# Seminar: Binding the ASCH Domain-Containing Protein, One Mutation at a Time

The target was the ASCH domain-containing protein from Lactobacillaceae, whose sequence may be one domain of the full protein: MDVDTFWQDFKSRHPEIKTNHHDTYAMGSTDENATILAHLIAAGTKTATTSALDLYTADEPLPFVGEYNVILDGHDQPICVTQTKVVETIPFNQVSAEHAYHEGEDDRTLASWRREHRAFFQAAYRQEGRIFTEDIPCYCEVFVRVD

The first template was an antibody Fv, with heavy chain H: and light chain L:, each numbered sequentially from its own first residue: VH: EVQLQQSGPELVQPGASVKISCKTSGYTSPNLGVHWVKQSHGKSLEWIGGIYPSSDTTSYKQSFKDKATLTVDKSSSTAYMELNSLTSEDSAVYYCATGGLAYWGQGTLVTVSA VL: DILLTQSPAILSVSPGERVSFSCRASQSIDDYLHWFQQRINGSPRLLIEYADELESGIPSRFSGSGSGTDFTLTINSVESEDIADYYCQQGYSYPVTFGSGTKLEIK

Predicted starting complex, target first:
Amino acid sequence: MDVDTFWQDFKSRHPEIKTNHHDTYAMGSTDENATILAHLIAAGTKTATTSALDLYTADEPLPFVGEYNVILDGHDQPICVTQTKVVETIPFNQVSAEHAYHEGEDDRTLASWRREHRAFFQAAYRQEGRIFTEDIPCYCEVFVRVD
Amino acid sequence: EVQLQQSGPELVQPGASVKISCKTSGYTSPNLGVHWVKQSHGKSLEWIGGIYPSSDTTSYKQSFKDKATLTVDKSSSTAYMELNSLTSEDSAVYYCATGGLAYWGQGTLVTVSA
Amino acid sequence: DILLTQSPAILSVSPGERVSFSCRASQSIDDYLHWFQQRINGSPRLLIEYADELESGIPSRFSGSGSGTDFTLTINSVESEDIADYYCQQGYSYPVTFGSGTKLEIK
Repeated sequence: MDVDTFWQDFKSRHPEIKTNHHDTYAMGSTDENATILAHLIAAGTKTATTSALDLYTADEPLPFVGEYNVILDGHDQPICVTQTKVVETIPFNQVSAEHAYHEGEDDRTLASWRREHRAFFQAAYRQEGRIFTEDIPCYCEVFVRVD
Repeated sequence: EVQLQQSGPELVQPGASVKISCKTSGYTSPNLGVHWVKQSHGKSLEWIGGIYPSSDTTSYKQSFKDKATLTVDKSSSTAYMELNSLTSEDSAVYYCATGGLAYWGQGTLVTVSA
Repeated sequence: DILLTQSPAILSVSPGERVSFSCRASQSIDDYLHWFQQRINGSPRLLIEYADELESGIPSRFSGSGSGTDFTLTINSVESEDIADYYCQQGYSYPVTFGSGTKLEIK
């Protein structure tokens, strides 16, 4: 099912939703990881995500509270719809164990979350000629599945 | 094989401004961030700030935010730093760097004459 | 700002000797400590990232150790080409900062 059909089908079941705006994306760095993360979201295990503020390009829209999101798997298939409930800017080293738990990845510990995200952000920053530090600003988003 | 080529030495009067260039080459990404570092005659290295073309942002150490202005010309892969209201305390070698601080230019000597 | 204190200011050794450079941070910086070499009239050259990771092309006589607040750069057999100033730099938090340097002299 394509994204437009999936979105319109969702809206048909939710007549209270007036906006036609939604973001559409797959999470993760690989197709396999994107599929895993999409299923964690659909199962309600993953209700949070973290992105680095510095890695947004000048023309990328920023996340906002109330935004609807169509979540794709690694084959660009729509899996579910979420709505963003919280957006906070938090330094990487101040991300809490509670947020890491709600990201739903691996063993859901802060130590595992920091190890994996540190490695990801270090590589992404180096590719841009930036300096990764433990206090880089992150968007910490909380969302709920609404479909 | 990443290379950074800086503009030549500058001899300037107090109160003037100077603009230093840093041209990067030998890399696959055209939008690398560029950092600037001051080295005074006392051999202290001091990070001034960075410019990040992919997000159109700059960052400055607080002590330099009113002294330095960082710009970039993406089409020529050239970064610039302008130093304003020069005093003798601004006399130093100024370096650009990229890949974080992994690759450095040759430095630009700025001398502010009395 | 995180202060890095390097000691001693000057090391004077004979060729072939083992030498160690000390860097102490004003707070824990985990392993976010990097080492640079600067020869006379040269630009800084990255030697070691993240306390102990040797950069490509750097001779194996260089090594680094430490974490938290106390860090060491070691040259296990000093060569005449190692005459330079050596700087530590923290990348733990902005603004990134440098130590004041240690000058290596060869007798």

All structures here were computed, and so was every effect on binding, judged from how a structure prediction model rated the interface; nothing was measured.

## H:Tyr52Asp, H:Gly100Asn and H:Leu101Pro

With H:Tyr52Asp, H:Gly100Asn and H:Leu101Pro in place, the target was predicted to be engaged far worse than by the template. In the template, H:Tyr52 in CDR-H2 lay against the target's Arg130. In CDR-H3, H:Gly100 shared a backbone-to-backbone hydrogen bond with the target's Gly129, and H:Leu101 rested on its Ile131. The mutant had no reliable predicted placement, so its new contacts cannot be read. Proline's rigidity may have disturbed CDR-H3, but the three mutations were never separated. The template stayed.

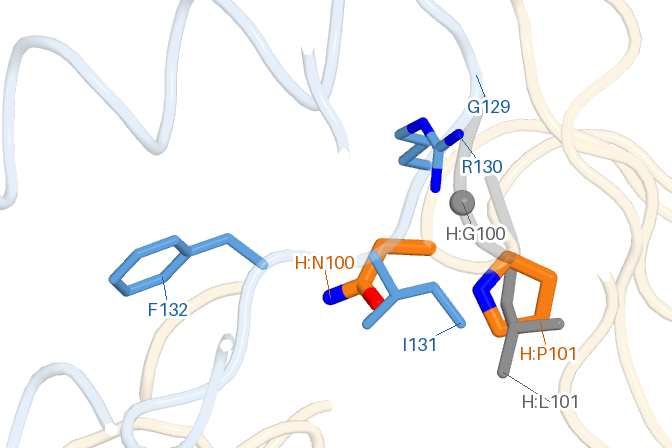
H:Gly100Asn and H:Leu101Pro laid onto the earlier pose, with the old side chains gray, the new ones orange and the target's Gly129, Arg130, Ile131 and Phe132 blue. Throughout, dashed lines are the polar contacts of just the one model drawn; the text counts only contacts that most of the models share.

## H:Leu101Tyr, L:Tyr50Ile and L:Tyr92Ala

Applied to the same template, H:Leu101Tyr, L:Tyr50Ile and L:Tyr92Ala together were predicted to disfavor binding strongly. H:Leu101 had covered the target's Ile131. L:Tyr50, in CDR-L2, made only slight contact with Gln122, while L:Tyr92, in CDR-L3, packed against Glu134 and hydrogen-bonded to it backbone to backbone. Again no trustworthy pose emerged. Alanine offers far less surface than tyrosine, which may have hurt, though the blame cannot be divided. The template was unchanged.

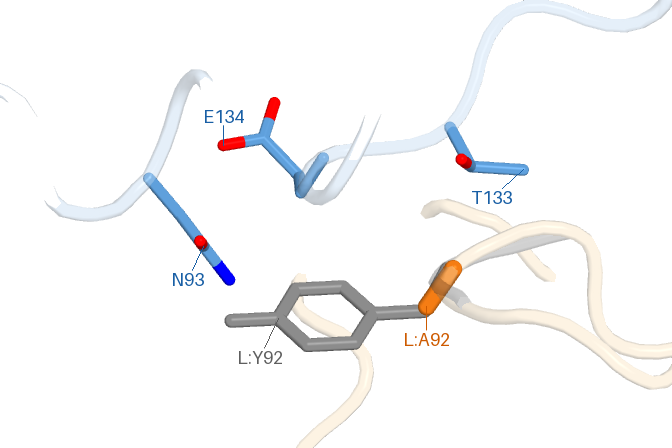
L:Tyr92Ala laid onto the earlier pose, near the target's Asn93, Thr133 and Glu134.

## H:Ser54Arg

If H:Ser54Arg was made, the binder was predicted to bind the target about equally well. H:Ser54, in CDR-H2, hydrogen-bonded to the target's Glu128 and paired backbone to backbone with its Ala58. Arginine kept the backbone pairing and formed a salt bridge with Glu128. Opposite charges suit each other, but this probably only replaced a polar contact that already worked. The mutation was not carried forward.

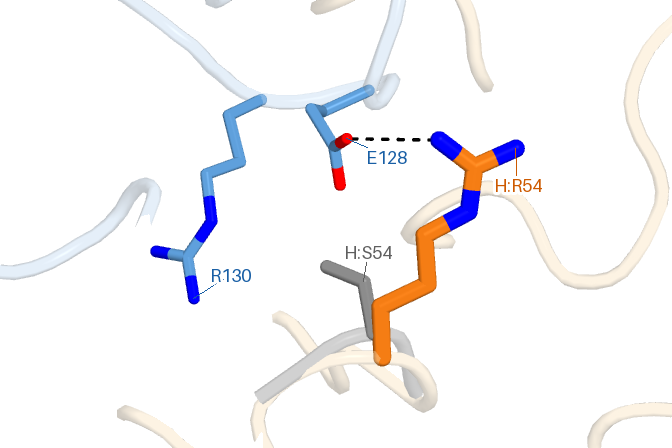
H:Ser54Arg beside the target's Glu128 and Arg130.

## H:Tyr52Lys

Per the model, H:Tyr52Lys alone probably impaired recognition of the target severely. The tyrosine's contact was with the target's Arg130; the mutant gave no dependable pose to compare. A likely reason is charge: lysine brings a second positive group toward an arginine and gives up the aromatic ring. The template kept its tyrosine.

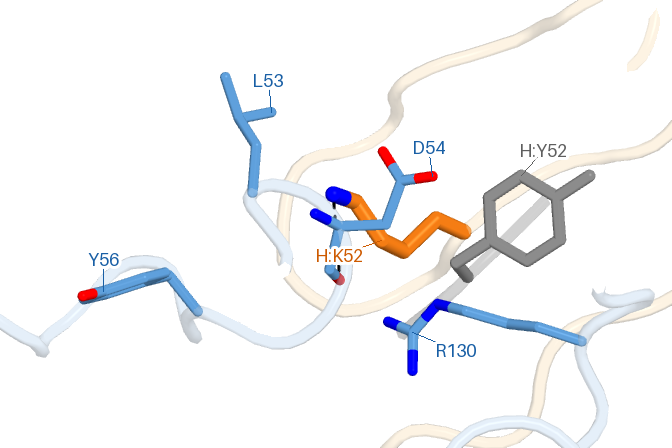
H:Tyr52Lys near the target's Leu53, Asp54, Tyr56 and Arg130.

## H:His35Phe

H:His35Phe rendered the binder less potent, by prediction, at binding the target. H:His35, in CDR-H1, had touched the target's Ile131 and used its side chain to hydrogen-bond to the backbone of Gly129. Phenylalanine packed more broadly, over Gly129, Arg130 and Ile131, but cannot make that hydrogen bond. The lost polar contact may have outweighed the added greasy surface. The mutation was dropped.

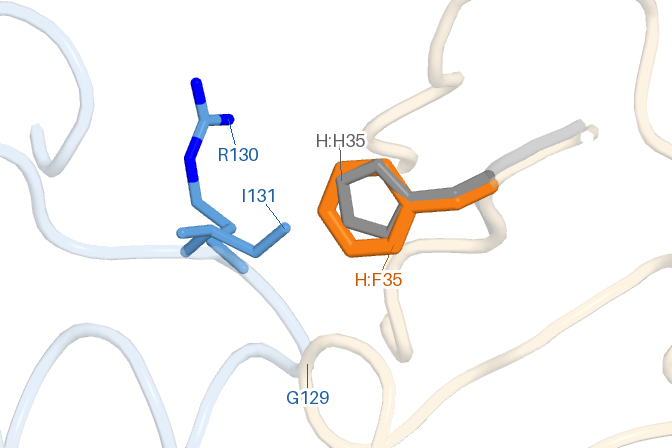
H:His35Phe with the target's Gly129, Arg130 and Ile131.

## H:Thr57Ser, L:Tyr50Arg and L:Tyr92Asp

The H:Thr57Ser, L:Tyr50Arg and L:Tyr92Asp variant: a drop, predicted to bind the target worse. H:Thr57, in CDR-H2, made slight contact with the target's Arg130, and serine did the same. L:Arg50 sat close to the target's Arg118, like charge against like. L:Asp92 kept a backbone link to Glu134 and added one to Asp135, but lost the tyrosine's packing. Elsewhere, L:Glu55 gained a salt bridge with Arg126. The unfavorable charges at both light-chain positions may have cost more than that gain, though no single mutation can be blamed.

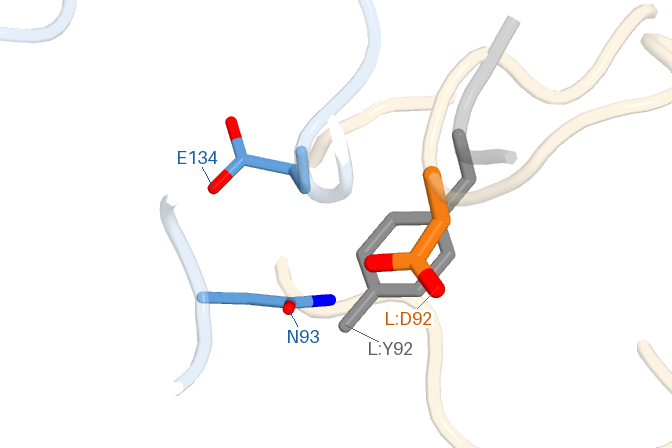
L:Tyr92Asp near the target's Asn93 and Glu134.

## H:Ser54Lys

With H:Ser54Lys in place, the target was predicted to be engaged about as well as by the template. Lysine kept the backbone pairing with the target's Ala58 and exchanged serine's hydrogen bond to Glu128 for a salt bridge. Like arginine before it, lysine was tolerated beside this acidic residue without a predicted gain, perhaps because serine already satisfied it. The template still carried serine.

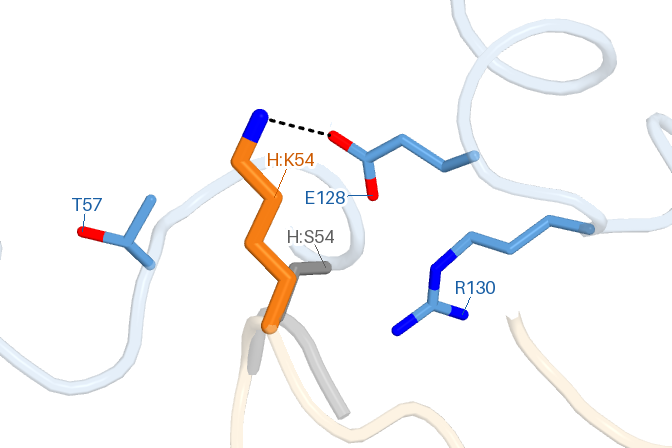
H:Ser54Lys beside the target's Thr57, Glu128 and Arg130.

## L:Tyr92Phe

Applied to the template, L:Tyr92Phe was predicted to be close to binding-neutral. The two side chains differ only by a hydroxyl. Phenylalanine kept both the packing on the target's Glu134 and the backbone hydrogen bond, which suggests that the hydroxyl mattered little here. L:Tyr50 also gained packing on Gln122, with no clear benefit. The mutation was not adopted.

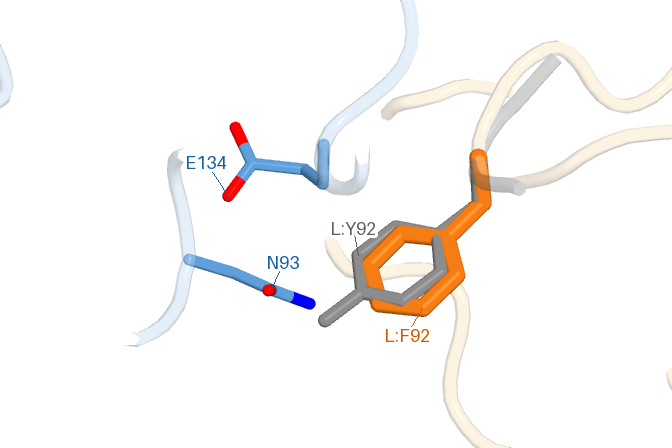
L:Tyr92Phe near the target's Asn93 and Glu134.

## H:Ser55Asp

If H:Ser55Asp was made, the binder was predicted to bind the target worse. H:Ser55, in CDR-H2, had hydrogen-bonded to the target's Arg130. Aspartate turned that into a salt bridge and packed on Thr57, but it also came close to the target's Asp54. Repulsion between the two acids may have cancelled the attraction to arginine. The serine stayed.

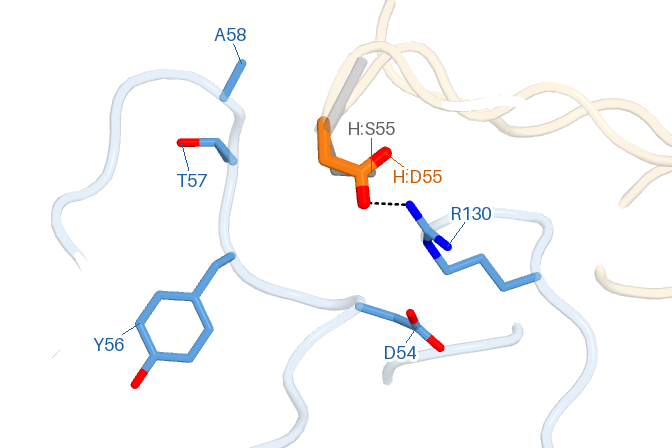
H:Ser55Asp among the target's Asp54, Tyr56, Thr57, Ala58 and Arg130.

## L:Gly91Ser

Per the model, L:Gly91Ser probably enhanced recognition of the target. L:Gly91, in CDR-L3, had made only light contact with the target's Phe132 and Thr133. Serine's contacts were light too, but reached Ile131 and Glu134 as well. A small polar side chain evidently fit, yet these contacts do not fully explain the gain. This mutant became the new template, so L:Ser91 was carried forward.

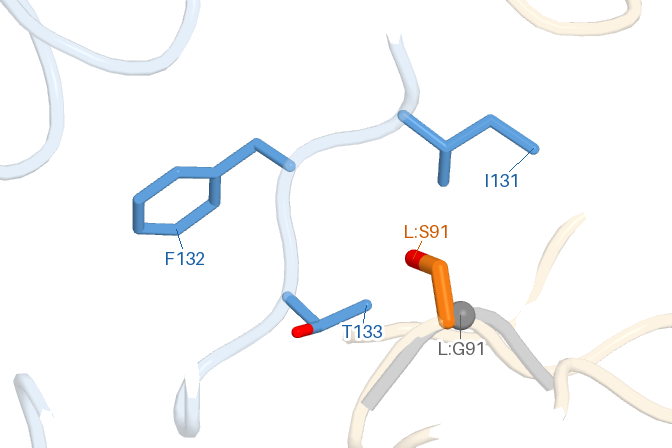
L:Gly91Ser near the target's Ile131, Phe132 and Thr133.

## H:Tyr27Val, H:Tyr52Met and H:Ser55Asp

On the new template, H:Tyr27Val, H:Tyr52Met and H:Ser55Asp together rendered the binder far less potent, by prediction, at binding the target. H:Tyr27, in CDR-H1, had no steady contact with the target before or after. H:Met52 still packed on Arg130, and H:Asp55 formed a salt bridge with it. L:Asp31 and L:Glu55 gained salt bridges with Arg118 and Arg126, while L:Tyr32 lost its hydrogen bond to Arg118 and L:Tyr94 a backbone one to Asp135. Losing the ring at position 52 may have contributed, but the grouping hides each mutation's share. The template held.

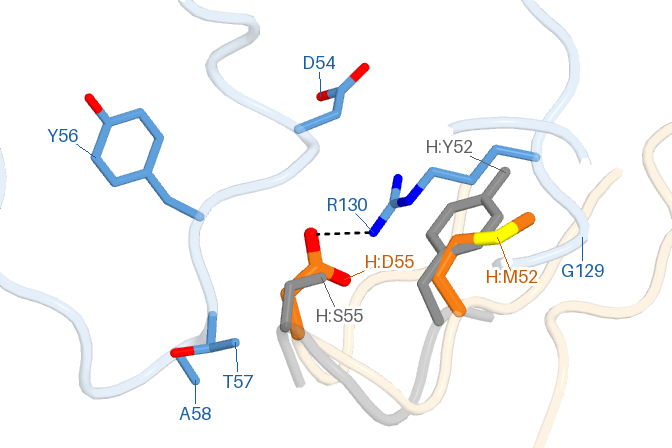
H:Tyr52Met and H:Ser55Asp with the target's Asp54, Tyr56, Thr57, Ala58, Gly129 and Arg130.

## H:Gly99Tyr

The H:Gly99Tyr variant: a keeper, predicted to bind the target better. H:Gly99, in CDR-H3, had only grazed the target's Arg126 and Gly129. Tyrosine packed on Arg126, and its larger aromatic surface plausibly accounts for the gain. The template now carried H:Tyr99 along with L:Ser91.

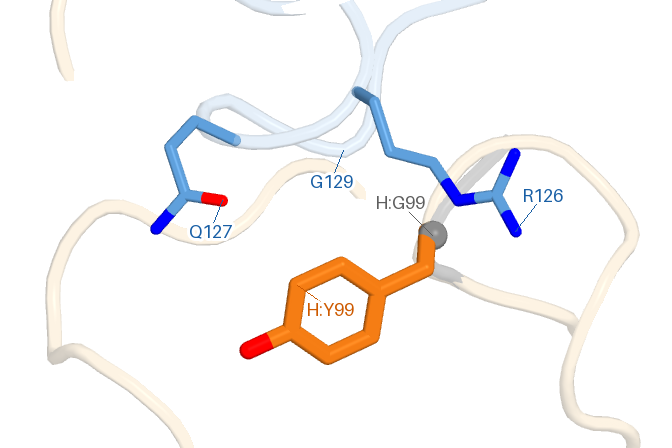
H:Gly99Tyr beside the target's Arg126, Gln127 and Gly129.

## H:Ser55Gln

With H:Ser55Gln in place, the target was predicted to be engaged about as well as by the template. Glutamine retained serine's hydrogen bond to the target's Arg130, added one to Glu128, and packed on Asp54 and Leu55. Being polar but uncharged, it probably avoided the repulsion suspected with aspartate. The extra contacts brought no clear predicted benefit, and serine remained.

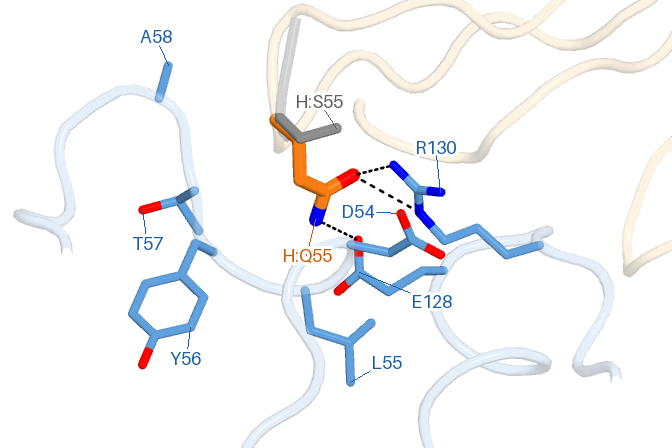
H:Ser55Gln among the target's Asp54, Leu55, Tyr56, Thr57, Ala58, Glu128 and Arg130.

## H:Tyr52Leu

Applied to the template, H:Tyr52Leu was predicted to disfavor binding strongly. Leucine still packed on the target's Arg130, and H:Leu32 gained packing on Glu128, but H:Thr57 lost a hydrogen bond to Arg130. Since contact with the arginine survived, the missing piece may be the aromatic ring, which suits a positive charge better than an aliphatic chain does. The tyrosine stayed.

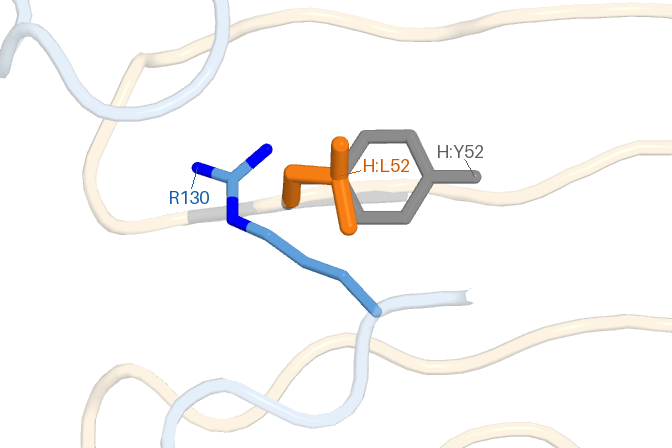
H:Tyr52Leu beside the target's Arg130.

## H:Tyr99Asn

If H:Tyr99Asn was made, the binder was predicted to bind the target about equally well. Tyrosine's packing on the target's Arg126 shrank to slight contact with Arg126 and Gly129, while H:Leu32 gained packing on Glu128. Asparagine is smaller but polar, so the site may accept more than an aromatic residue. The contacts do not settle why so little changed. The template kept H:Tyr99.

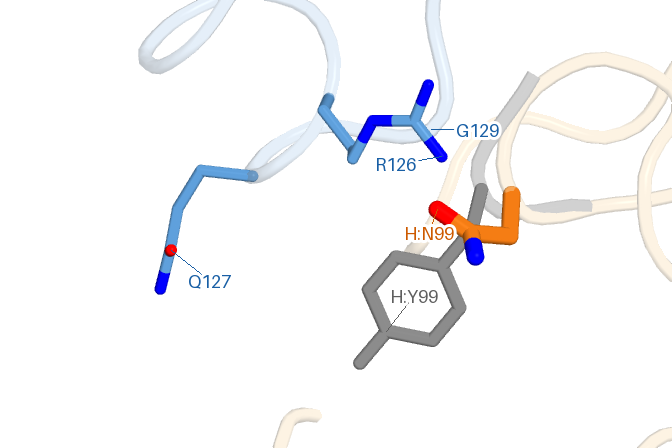
H:Tyr99Asn beside the target's Arg126, Gln127 and Gly129.

## H:Ser55Met, L:Tyr50Phe and L:Tyr92Phe

Per the model, H:Ser55Met, L:Tyr50Phe and L:Tyr92Phe together probably impaired recognition of the target severely. H:Met55 packed on the target's Asp54, Leu55 and Glu128 but gave up serine's hydrogen bond to Arg130; H:Thr57 lost one there too. Both phenylalanines kept the tyrosines' packing, on Gln122 and Glu134. A nonpolar methionine among charged residues is a plausible weak point, though the trio was never split. The template was unchanged.

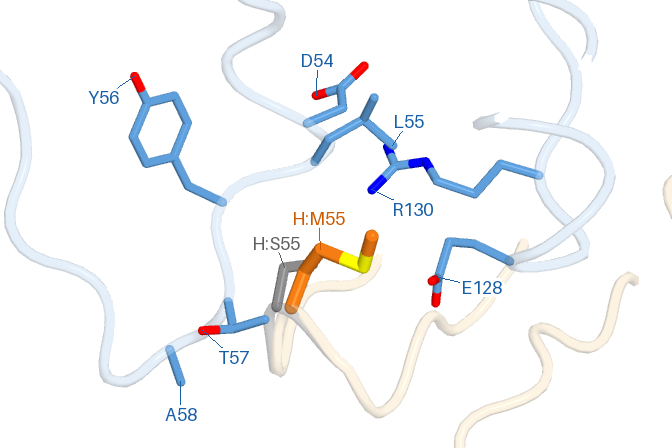
H:Ser55Met among the target's Asp54, Leu55, Tyr56, Thr57, Ala58, Glu128 and Arg130.

## H:His35Gly, H:Ser54Arg and L:Asp30Glu

H:His35Gly, H:Ser54Arg and L:Asp30Glu together rendered the binder more potent, by prediction, at binding the target. H:Gly35 had no steady contact, giving up histidine's links to Gly129 and Ile131, while H:Trp47 gained packing on Ile131. H:Arg54 formed a salt bridge with Glu128, hydrogen-bonded to the backbone of Leu55 and packed on Thr57. L:Glu30, in CDR-L1, gained a salt bridge with Arg118, although it stayed near the like-charged Glu134. Hydrogen bonds from H:Ser55 and H:Thr57 to Arg130, and from H:Gly100 to Gly129, disappeared. The new charge pairs may have outweighed these losses, but the credit belongs to the group. All three mutations were carried forward.

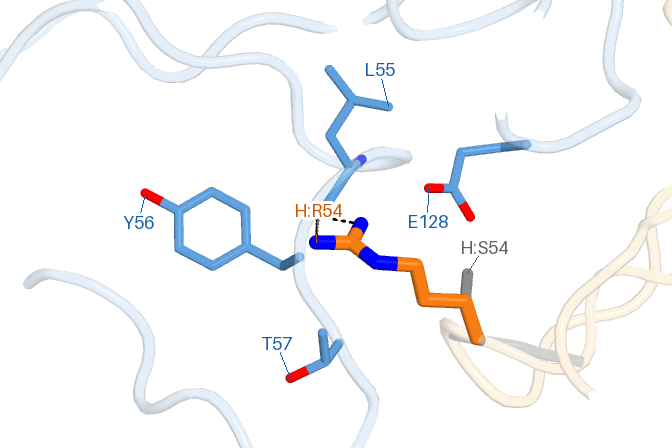
H:Ser54Arg beside the target's Leu55, Tyr56, Thr57 and Glu128.

## The final design

This last mutant was the best overall, predicted to bind far better than the starting antibody. It combined L:Gly91Ser, H:Gly99Tyr, H:His35Gly, H:Ser54Arg and L:Asp30Glu: VH: EVQLQQSGPELVQPGASVKISCKTSGYTSPNLGVGWVKQSHGKSLEWIGGIYPRSDTTSYKQSFKDKATLTVDKSSSTAYMELNSLTSEDSAVYYCATYGLAYWGQGTLVTVSA VL: DILLTQSPAILSVSPGERVSFSCRASQSIEDYLHWFQQRINGSPRLLIEYADELESGIPSRFSGSGSGTDFTLTINSVESEDIADYYCQQSYSYPVTFGSGTKLEIK

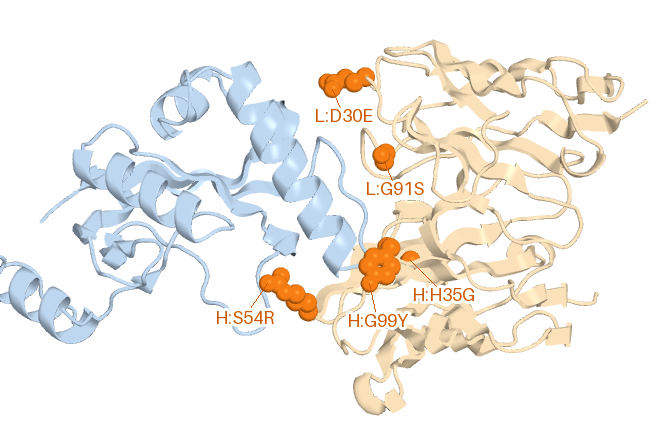
The whole final complex, with the target pale blue, the binder pale orange and the side chains that differ from the start shown as orange spheres.

## What this target wants from a binder

The predictions favor an aromatic residue at H:52, against the target's Arg130. Lysine and leucine each failed there alone, and aspartate and methionine failed in company. H:55, beside both Arg130 and Asp54, favors a small or polar uncharged side chain: serine and glutamine served equally, aspartate did worse, and methionine is suspect only as part of a group.

At H:54, facing Glu128, serine, lysine and arginine were all tolerated, and arginine belonged to the best combination. H:99 gained from tyrosine near Arg126, but asparagine did about as well. Leucine at H:101, on Ile131, is the safer choice, since proline and tyrosine appeared only in groups that failed. H:35 remains unsettled: phenylalanine hurt, while glycine came with a gain it shared.

On the light chain, L:92 favors an aromatic residue beside Glu134, with or without the hydroxyl; alanine and aspartate fared badly, though only in groups. Serine suits L:91. Glutamate at L:30 can reach Arg118, but its own contribution is unproven. Tyrosine at L:50 is best left alone, as every replacement came in a losing group.

The broad lesson is to match the target's arginines with aromatic rings or well-placed acids, and to meet Glu128 with polar or positive groups. What to avoid is an acid crowding Asp54, or positive charge pushed toward Arg118 or Arg130.